Q: What is the target, and what is the starting design?

A: The target is an N-acetyltransferase from Actinomycetes, possibly one domain of it: MTWYDRPTLVGEHVRLEPLSVDHAEGLLDAGKDPDIWTWLSLRQPRTPAEARTMVETILADPDRRAWAQVDPVTGEVAGTTSFYDIDPVHRGLYVGYTWIGARWQRTALNRAAKLLLLTRAFEELGAHRVGWHTDGLNERSQRAIERLGATREGVLRSHRIRPDGTLRDTVVYSMTAAEWPAVKARLRA

The starting design is a 66-residue minibinder: SDELRTVYQQYERLRKRLKRAKQELAEKMQSGDVPEEEIRATFRQALAIFRELQDAAAEYIELAEQ

Here is the predicted structure of the unmutated complex.
Amino acid sequence: MTWYDRPTLVGEHVRLEPLSVDHAEGLLDAGKDPDIWTWLSLRQPRTPAEARTMVETILADPDRRAWAQVDPVTGEVAGTTSFYDIDPVHRGLYVGYTWIGARWQRTALNRAAKLLLLTRAFEELGAHRVGWHTDGLNERSQRAIERLGATREGVLRSHRIRPDGTLRDTVVYSMTAAEWPAVKARLRA
Amino acid sequence: SDELRTVYQQYERLRKRLKRAKQELAEKMQSGDVPEEEIRATFRQALAIFRELQDAAAEYIELAEQ
């Protein structure tokens, strides 16, 4: 079914390749800054073997479709991003599990990746809605989602238990198909 | 139609089952004390539910286009 496909998506500032174990060592290198892992449920890999195991864990999730974010100039792996909670019946999905290596965090790469993913979701798949979940303490992620043009819908209080045992509030955002043309124009400007 | 409603309800039940299976898998992987064979069994269960879910989604979409 097309909703679960992971085509290569090509843009000017990023190539999104279907995640595979061949990306594992690149993700190990891109993810060497421990601050990247603060809000992620997976632990930072420290070895090539751990990075391969991390990728295999990601690929084992049947309702997650992950890409490697690749710098099209150097060919380096810069990070990863995913569709998840994919709903072809209600025509919705979430974007998340996104992290970007420190070298690329201040580049056009993230905006370019969102442009590619949201174009696929709204225009190719015909999604009615795209959602984001992020930790209530993760202000950087919240600001990035808001700058994208997503609408804050609310907070799921005490929604998850974090790896350290504390309770996570989850902030919920969405974007609708009706909003997408204006957002697309802004992302391309 | 009654057929479309039946497939919709099946799809919704499978989505809930998949969410529970994924949560169970995540908990077992975080525990560190669960045998690898049990983790693999839980993964196979989640994958089987997902395959049923894909079939139900495809059936729903086909019926809804009639």
């Amino acid at each position: 079914m097309t909703w679960y496909d992971r085509p290569t998506l090509v843009g000017e500032h990023v190539r999104l390749e279907p995640l595979s174990v061949d990306h594992a060592e690149g993700l190990l290198d891109a993810g060497k800054d421990p601050d990247i892992w603060t809000w992620l449920s997976l632990r930072q890999p420290r070895t090539p073997a751990e990075a391969r195991t991390m990728v295999e864990t990601i690929l084992a999730d049947p309702d997650r479709r992950a890409w490697a974010q690749v710098d099209p100039v150097t060919g380096e792996v810069a990070g990863t991003t995913s569709f998840y909670d994919i709903d072809p019946v209600h025509r919705g999905l979430y974007v998340g599990y996104t992290w970007i290596g420190a070298r690329w965090q201040r580049t056009a790469l993230n905006r370019a990746a969102k442009l590619l993913l949201l174009t696929r979701a709204f225009e190719e798949l015909g999604a009615h809605r795209v959602g984001w979940h992020t930790d209530g303490l993760n202000e950087r992620s919240q600001r990035a989602i808001e700058r994208l043009g997503a609408t804050r819908e609310g907070v799921l209080r005490s929604h998850r238990i974090r790896p350290d045992g504390t309770l996570r509030d989850t902030v919920v955002y969405s974007m609708t198909a009706a909003e997408w043309p204006a957002v697309k124009a802004r992302l391309r400007a | 139609s009654d057929e479309l409603r039946t497939v919709y309800q099946q799809y919704e039940r499978l989505r809930k089952r998949l969410k529970r299976a994924k949560q169970e898998l995540a908990e077992k992987m975080q525990s560190g004390d669960v045998p690898e064979e049990e983790i693999r069994a839980t993964f196979r269960q989640a994958l089987a539910i997902f395959r049923e879910l894909q079939d139900a989604a495809a059936e729903y979409i086909e019926l809804a286009e009639q």

Every structure and binding outcome here is computed, and none is measured.

Q: How does the binder sit?

A: It lays two helices against a site made mostly of loops. The first faces the target's Asp61 and Asp63 and the stretch from Asp85 to His90. The second meets the target's Met1, Tyr4, Ala60, Pro62, Pro88 and Val89.

Q: The first round is Lys22Glu + Ala46Val. The binder's Lys22 forms salt bridges with the target's Asp61 and Asp63, while Ala46 grazes Pro62. What happens?

A: The pair is predicted to impair binding severely, and no reliable pose emerges. Glutamate probably repels the aspartates, though the valine may contribute.

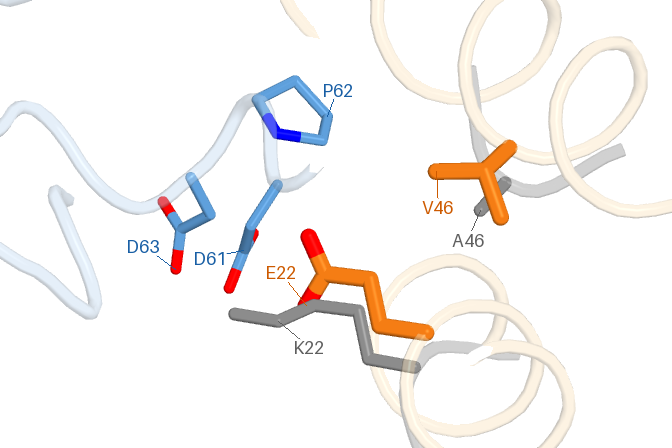
Lys22Glu + Ala46Val near the target's Asp61, Pro62 and Asp63, with old side chains gray, new ones orange and target residues blue. Dashes in these pictures mark polar contacts in a single prediction; the discussion ignores those that don't recur across predictions.

Q: What about Lys22Glu + Gln54Thr, where the glutamine rests against the target's Tyr4?

A: This also ranks far worse, with no dependable placement. The mutation shared by both rounds points to the charge reversal, although it is never tested alone.

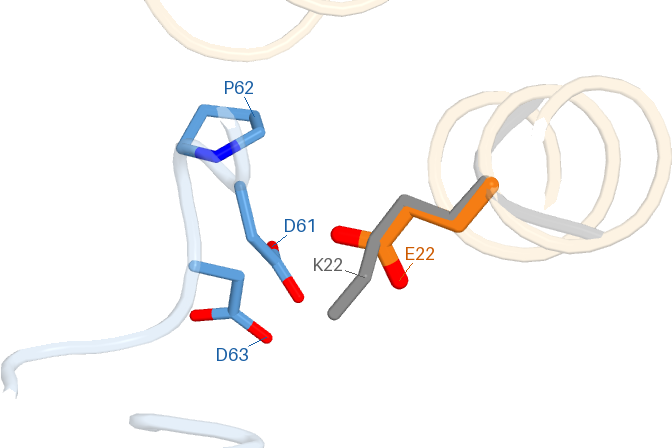
Lys22Glu, laid onto the earlier design's pose, beside the target's Asp61, Pro62 and Asp63.

Q: Next is Tyr8Phe + Phe50Ile. Tyr8 lies against the target's Val89 and His90, and Phe50 against Tyr4 and Pro62.

A: By the model, this variant is much less likely to bind, and its position is uncertain. Losing either the hydroxyl at 8 or the broad ring at 50 could be responsible.

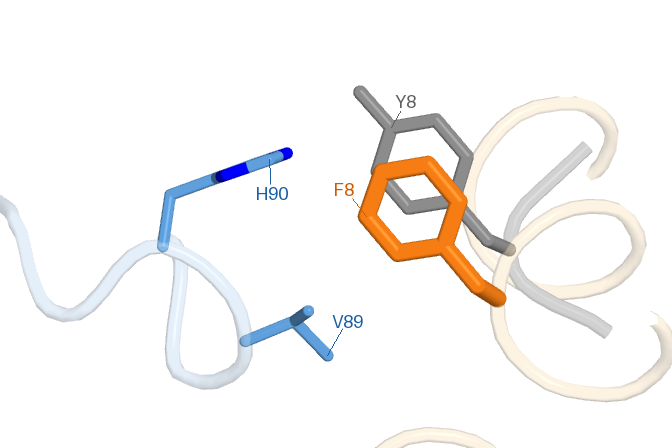
Tyr8Phe beside the target's Val89 and His90.

Q: And Arg15Glu? The arginine pairs with the target's Asp85 and Asp87 and hydrogen-bonds to the backbone of Ile86.

A: It is predicted to be highly damaging, leaving no convincing complex. Glutamate likely brings repulsion to this acidic loop, and it cannot donate the hydrogen bond.

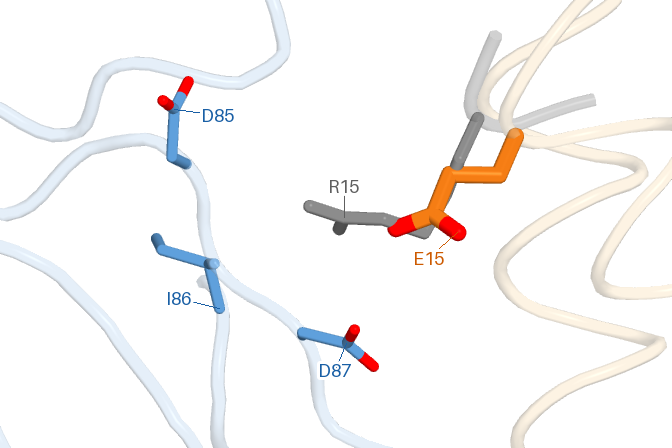
Arg15Glu with the target's Asp85, Ile86 and Asp87.

Q: Ala58 only brushes the target's Met1. What does Ala58Phe do?

A: It ranks about level, so the starting design remains the incumbent, the best so far. The ring also just brushes Met1, apparently finding little to cover.

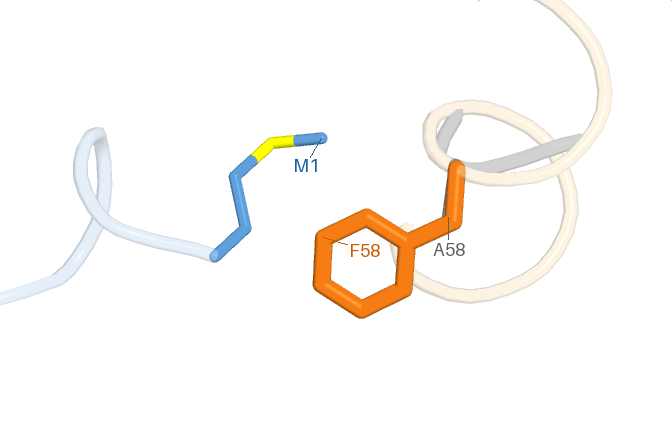
Ala58Phe near the target's Met1.

Q: How does Gln30Ile + Phe50Lys fare? Gln30 skims the target's Pro163, and Phe50 leans on Tyr4 and Pro62.

A: It ranks far worse and cannot be placed with confidence. Lysine is plausibly a poor substitute for a flat ring between tyrosine and proline, but the isoleucine is not ruled out.

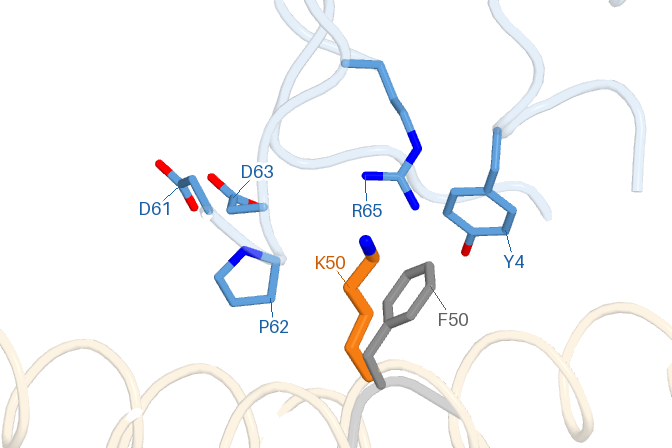
Phe50Lys among the target's Tyr4, Asp61, Pro62, Asp63 and Arg65.

Q: Now Glu12Asp + Ile61Thr. Glu12 hydrogen-bonds to the target's His90, and the binder's Ile61 sits against Pro88.

A: Together they are predicted to impair binding, and the pose is unresolved. Aspartate may fall short of the histidine, or threonine may offer the proline too little nonpolar surface.

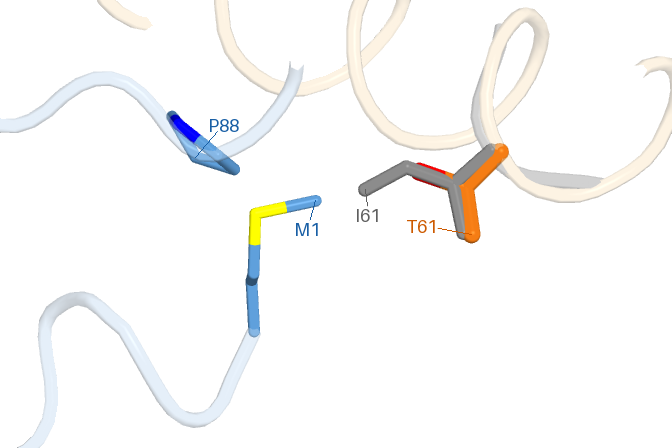
Ile61Thr near the target's Met1 and Pro88.

Q: What about Glu12Met, at that same contact with the target's His90?

A: It is predicted to improve binding and becomes the incumbent. Methionine lies against the histidine ring in place of the hydrogen bond. A long nonpolar chain may suit that ring, and shedding a negative charge near an acidic loop may also help.

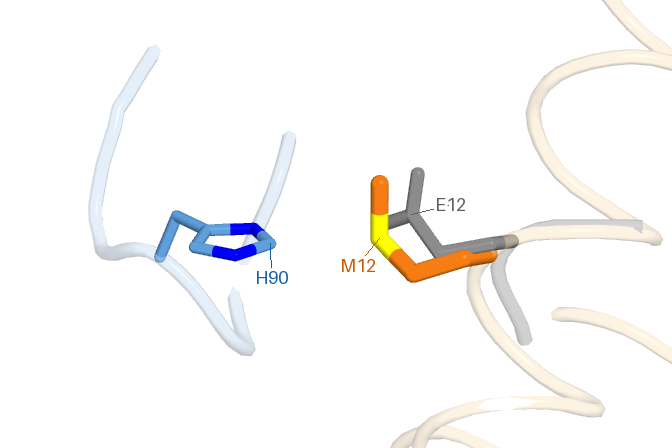
Glu12Met beside the target's His90.

Q: Arg15Lys changes the residue holding the target's Asp85, Asp87 and Ile86 backbone. How does it compare?

A: It ranks worse than the incumbent. Lysine keeps the salt bridges but loses the backbone hydrogen bond. The binder's Lys19 also parts from Asp85, and its Met29 from Thr57. Charge alone seems insufficient, with arginine's branched tip adding something lysine lacks.

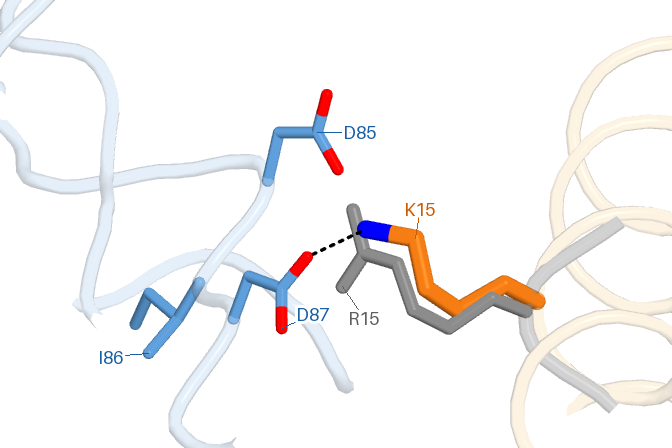
Arg15Lys with the target's Asp85, Ile86 and Asp87.

Q: Leu25 has no lasting contact with the target. What comes of Leu25Phe?

A: It is predicted to be tolerated, with no gain, and is not kept. The ring finds no steady partner either, and the binder's Met29 slips off Thr57.

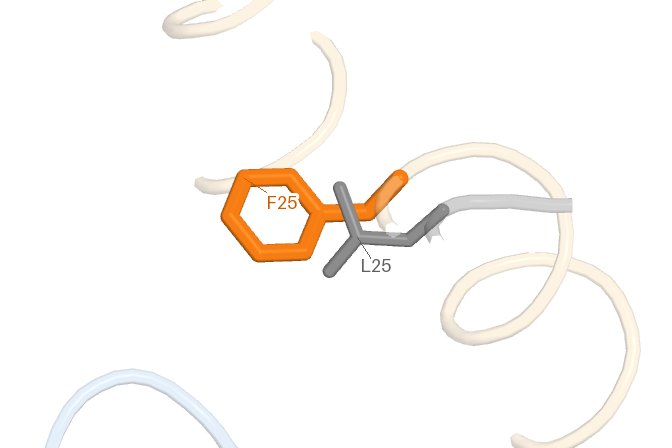
Leu25Phe, with no target residue close enough to be drawn.

Q: Then Met29Leu + Gln54Lys. Met29 rests on the target's Thr57, and Gln54 on Tyr4.

A: The model finds this pair more likely to bind, so both join Met12 in the incumbent. Leucine touches Thr57 only lightly, and lysine stays against Tyr4. The binder's Gln30 now meets Pro163, and its Ala46 meets Pro62. Lysine may suit the aromatic ring, or the helices may seat better, but neither mutation can be credited separately.

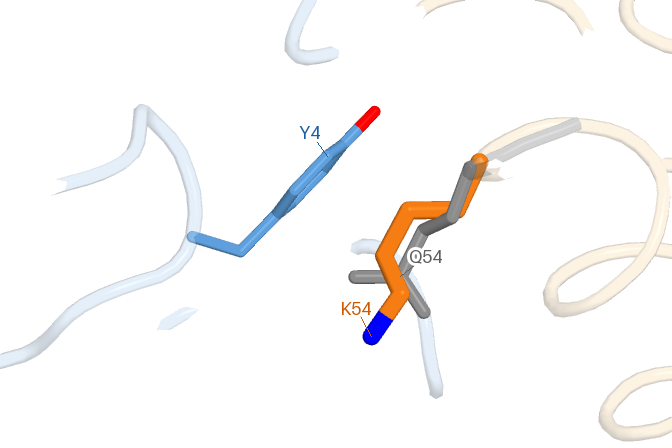
Gln54Lys beside the target's Tyr4.

Q: What of Leu18Tyr + Leu47Phe? Leu18 touches the target's Asp63, and Leu47 is at the fringe of Pro62.

A: This round ranks worse. Tyrosine keeps Asp63 and hydrogen-bonds to Asp61, while phenylalanine settles on Pro62. However, the binder's Lys22 loses its close packing with those aspartates, and Gln30 leaves Pro163. The larger rings may crowd the loop.

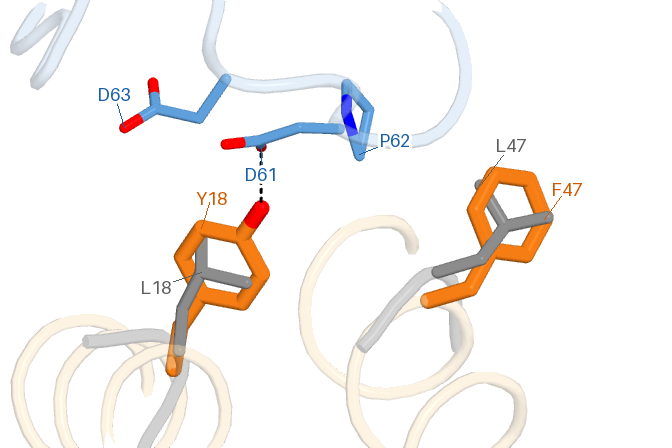
Leu18Tyr + Leu47Phe around the target's Asp61, Pro62 and Asp63.

Q: And Leu18Asp + Gln23Asp, with Leu18 against the target's Asp63 and Gln23 against Arg160?

A: A large loss of binding is predicted, with no trustworthy pose. Aspartate at 18 would face a like charge, the likelier problem, though the two mutations are not separated.

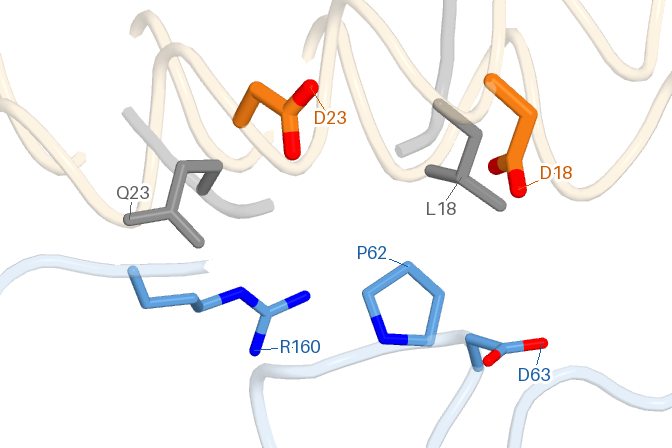
Leu18Asp + Gln23Asp with the target's Pro62, Asp63 and Arg160.

Q: In the incumbent, the binder's Ala57 just reaches the target's Val89. What does Ala57Glu bring?

A: It ranks far worse. Glutamate hydrogen-bonds to the target's Tyr4 and presses against Tyr4, Pro88 and Val89. The binder's Tyr11 trades its packing against Asp87 for contact with His90, which Met12 loses. Wedging a charge into this largely nonpolar spot probably costs more than the new contacts return.

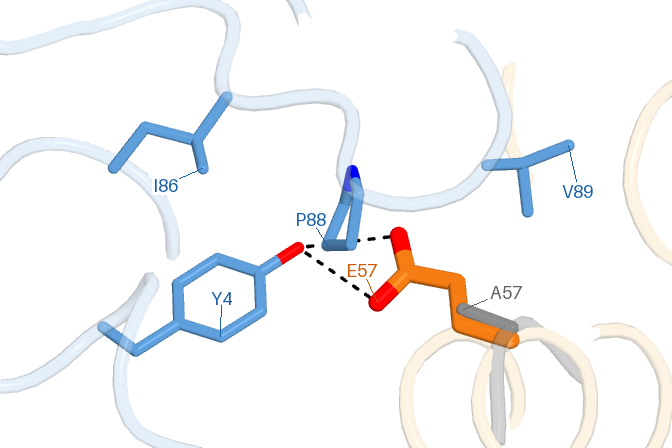
Ala57Glu among the target's Tyr4, Ile86, Pro88 and Val89.

Q: Next comes Phe43Tyr + Tyr60Trp. Phe43 covers the target's Ala60, and the binder's Tyr60 covers Val89.

A: Predicted binding is essentially unchanged, and the incumbent stays. Each new ring keeps the same partner, so the swaps seem to add little. The binder's Gln30 and Ala46 lose their proline contacts.

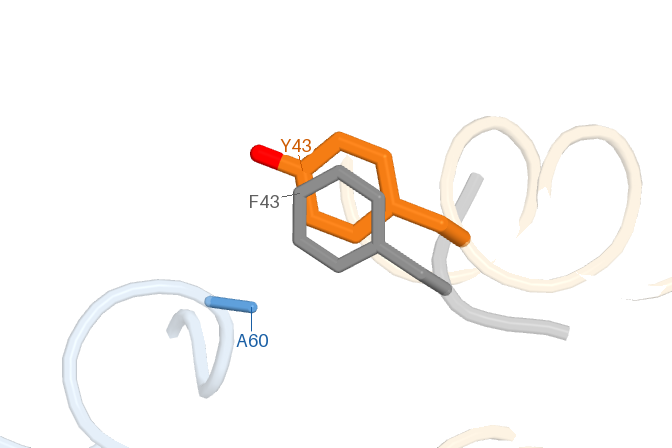
Phe43Tyr beside the target's Ala60.

Q: How about Ile61Gln, where the isoleucine sits against the target's Pro88?

A: By the model, it is less likely to bind. Glutamine only skims the target's Trp3, Pro88 and Arg91. The binder's Ala57 gains Pro88, but packing loosens at its Lys22, Gln30 and Ala46. As the threonine variant also suggests, the proline seems to prefer a nonpolar partner.

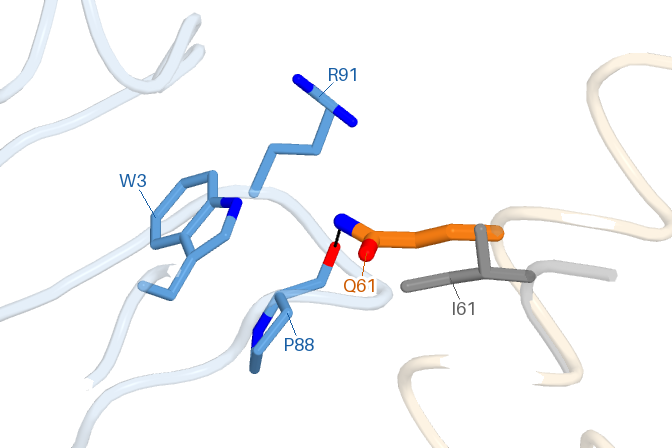
Ile61Gln near the target's Trp3, Pro88 and Arg91.

Q: What happens with Ala26Phe + Phe43Lys? Ala26 makes no regular target contact, and Phe43 lies on the target's Ala60.

A: The pair is predicted to be advantageous, and both are carried forward. Phe26 reaches the target's Leu42 and Thr57, while Lys43 hardly meets Ala60. The binder's Leu25 takes up Ala60 and Lys22 gains Pro62, although Met12, Lys19 and Gln30 lose contacts. The newly covered nonpolar patch is a plausible cause, but lysine's added charge could matter too.

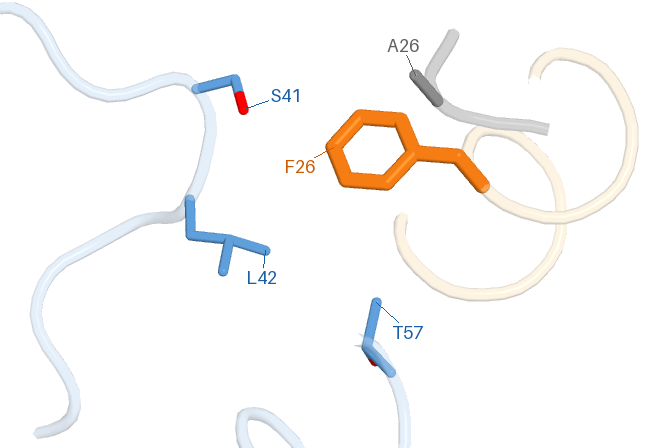
Ala26Phe with the target's Ser41, Leu42 and Thr57.

Q: And Phe26Val + Phe50Tyr? Phe26 rests on the target's Leu42 and Thr57, and Phe50 on Tyr4, Pro62 and Asp63.

A: This is predicted to impair binding greatly. Valine has no steady contact, while tyrosine keeps Tyr4 and Pro62 and exchanges Asp63 for Arg65, to which it hydrogen-bonds. The binder's Met12, Lys19 and Lys43 gain contacts, but Lys22 leaves Pro62 and Leu25 leaves Ala60. Valine is probably too short for its patch, though the added hydroxyl may also be costly.

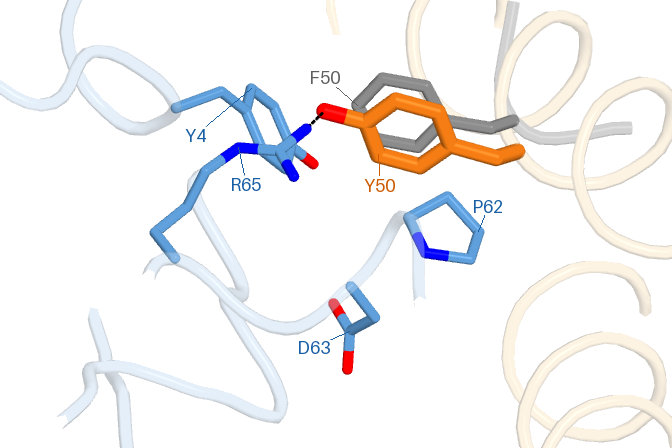
Phe50Tyr among the target's Tyr4, Pro62, Asp63 and Arg65.

Q: Which design is best overall?

A: The one carrying Glu12Met + Ala26Phe + Met29Leu + Phe43Lys + Gln54Lys. It ranks far better than the start, with a confidently predicted interface. Its sequence is: SDELRTVYQQYMRLRKRLKRAKQELFEKLQSGDVPEEEIRATKRQALAIFRELKDAAAEYIELAEQ

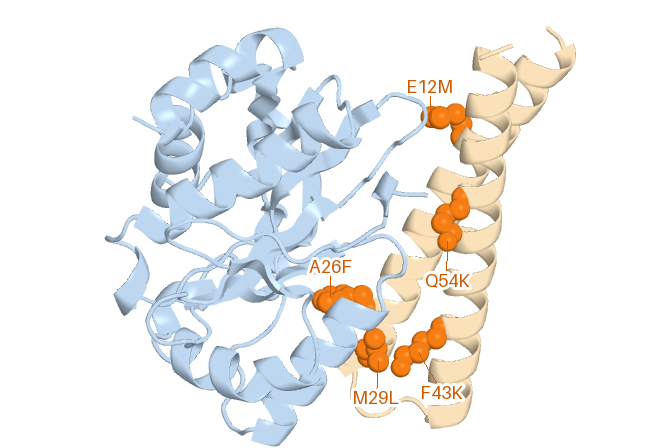
The whole final complex, with the target pale blue, the binder pale orange and side chains that differ from the start as orange spheres.

Q: What does this target want from a binder?

A: The predictions favor positive side chains facing its acidic loops: arginine at binder position 15 for Asp87 and the Ile86 backbone, and lysine at 22 for Asp61 and Asp63. Beside them, the binder's Tyr8 and Tyr11 hold the stretch from Asp87 to His90, and Leu18 meets Asp63.

They also favor nonpolar cover, with Phe26 on the target's Leu42 and Thr57, Leu25 on Ala60, Phe50 on Tyr4 and Pro62, Tyr60 on Val89 and Ile61 on Pro88. The evidence for Phe26 and Phe50 comes only from paired mutations, as it does for Leu29, Lys43 and Lys54. Methionine is favored at 12, although its His90 contact does not persist.

The predictions argue against acidic residues at binder positions 15 and 57, and probably 18 and 22, and against polar ones at 61. Extra bulk at 25 or 58 brings no predicted gain, and a new hydrogen bond is no guarantee of one when neighboring contacts are disturbed.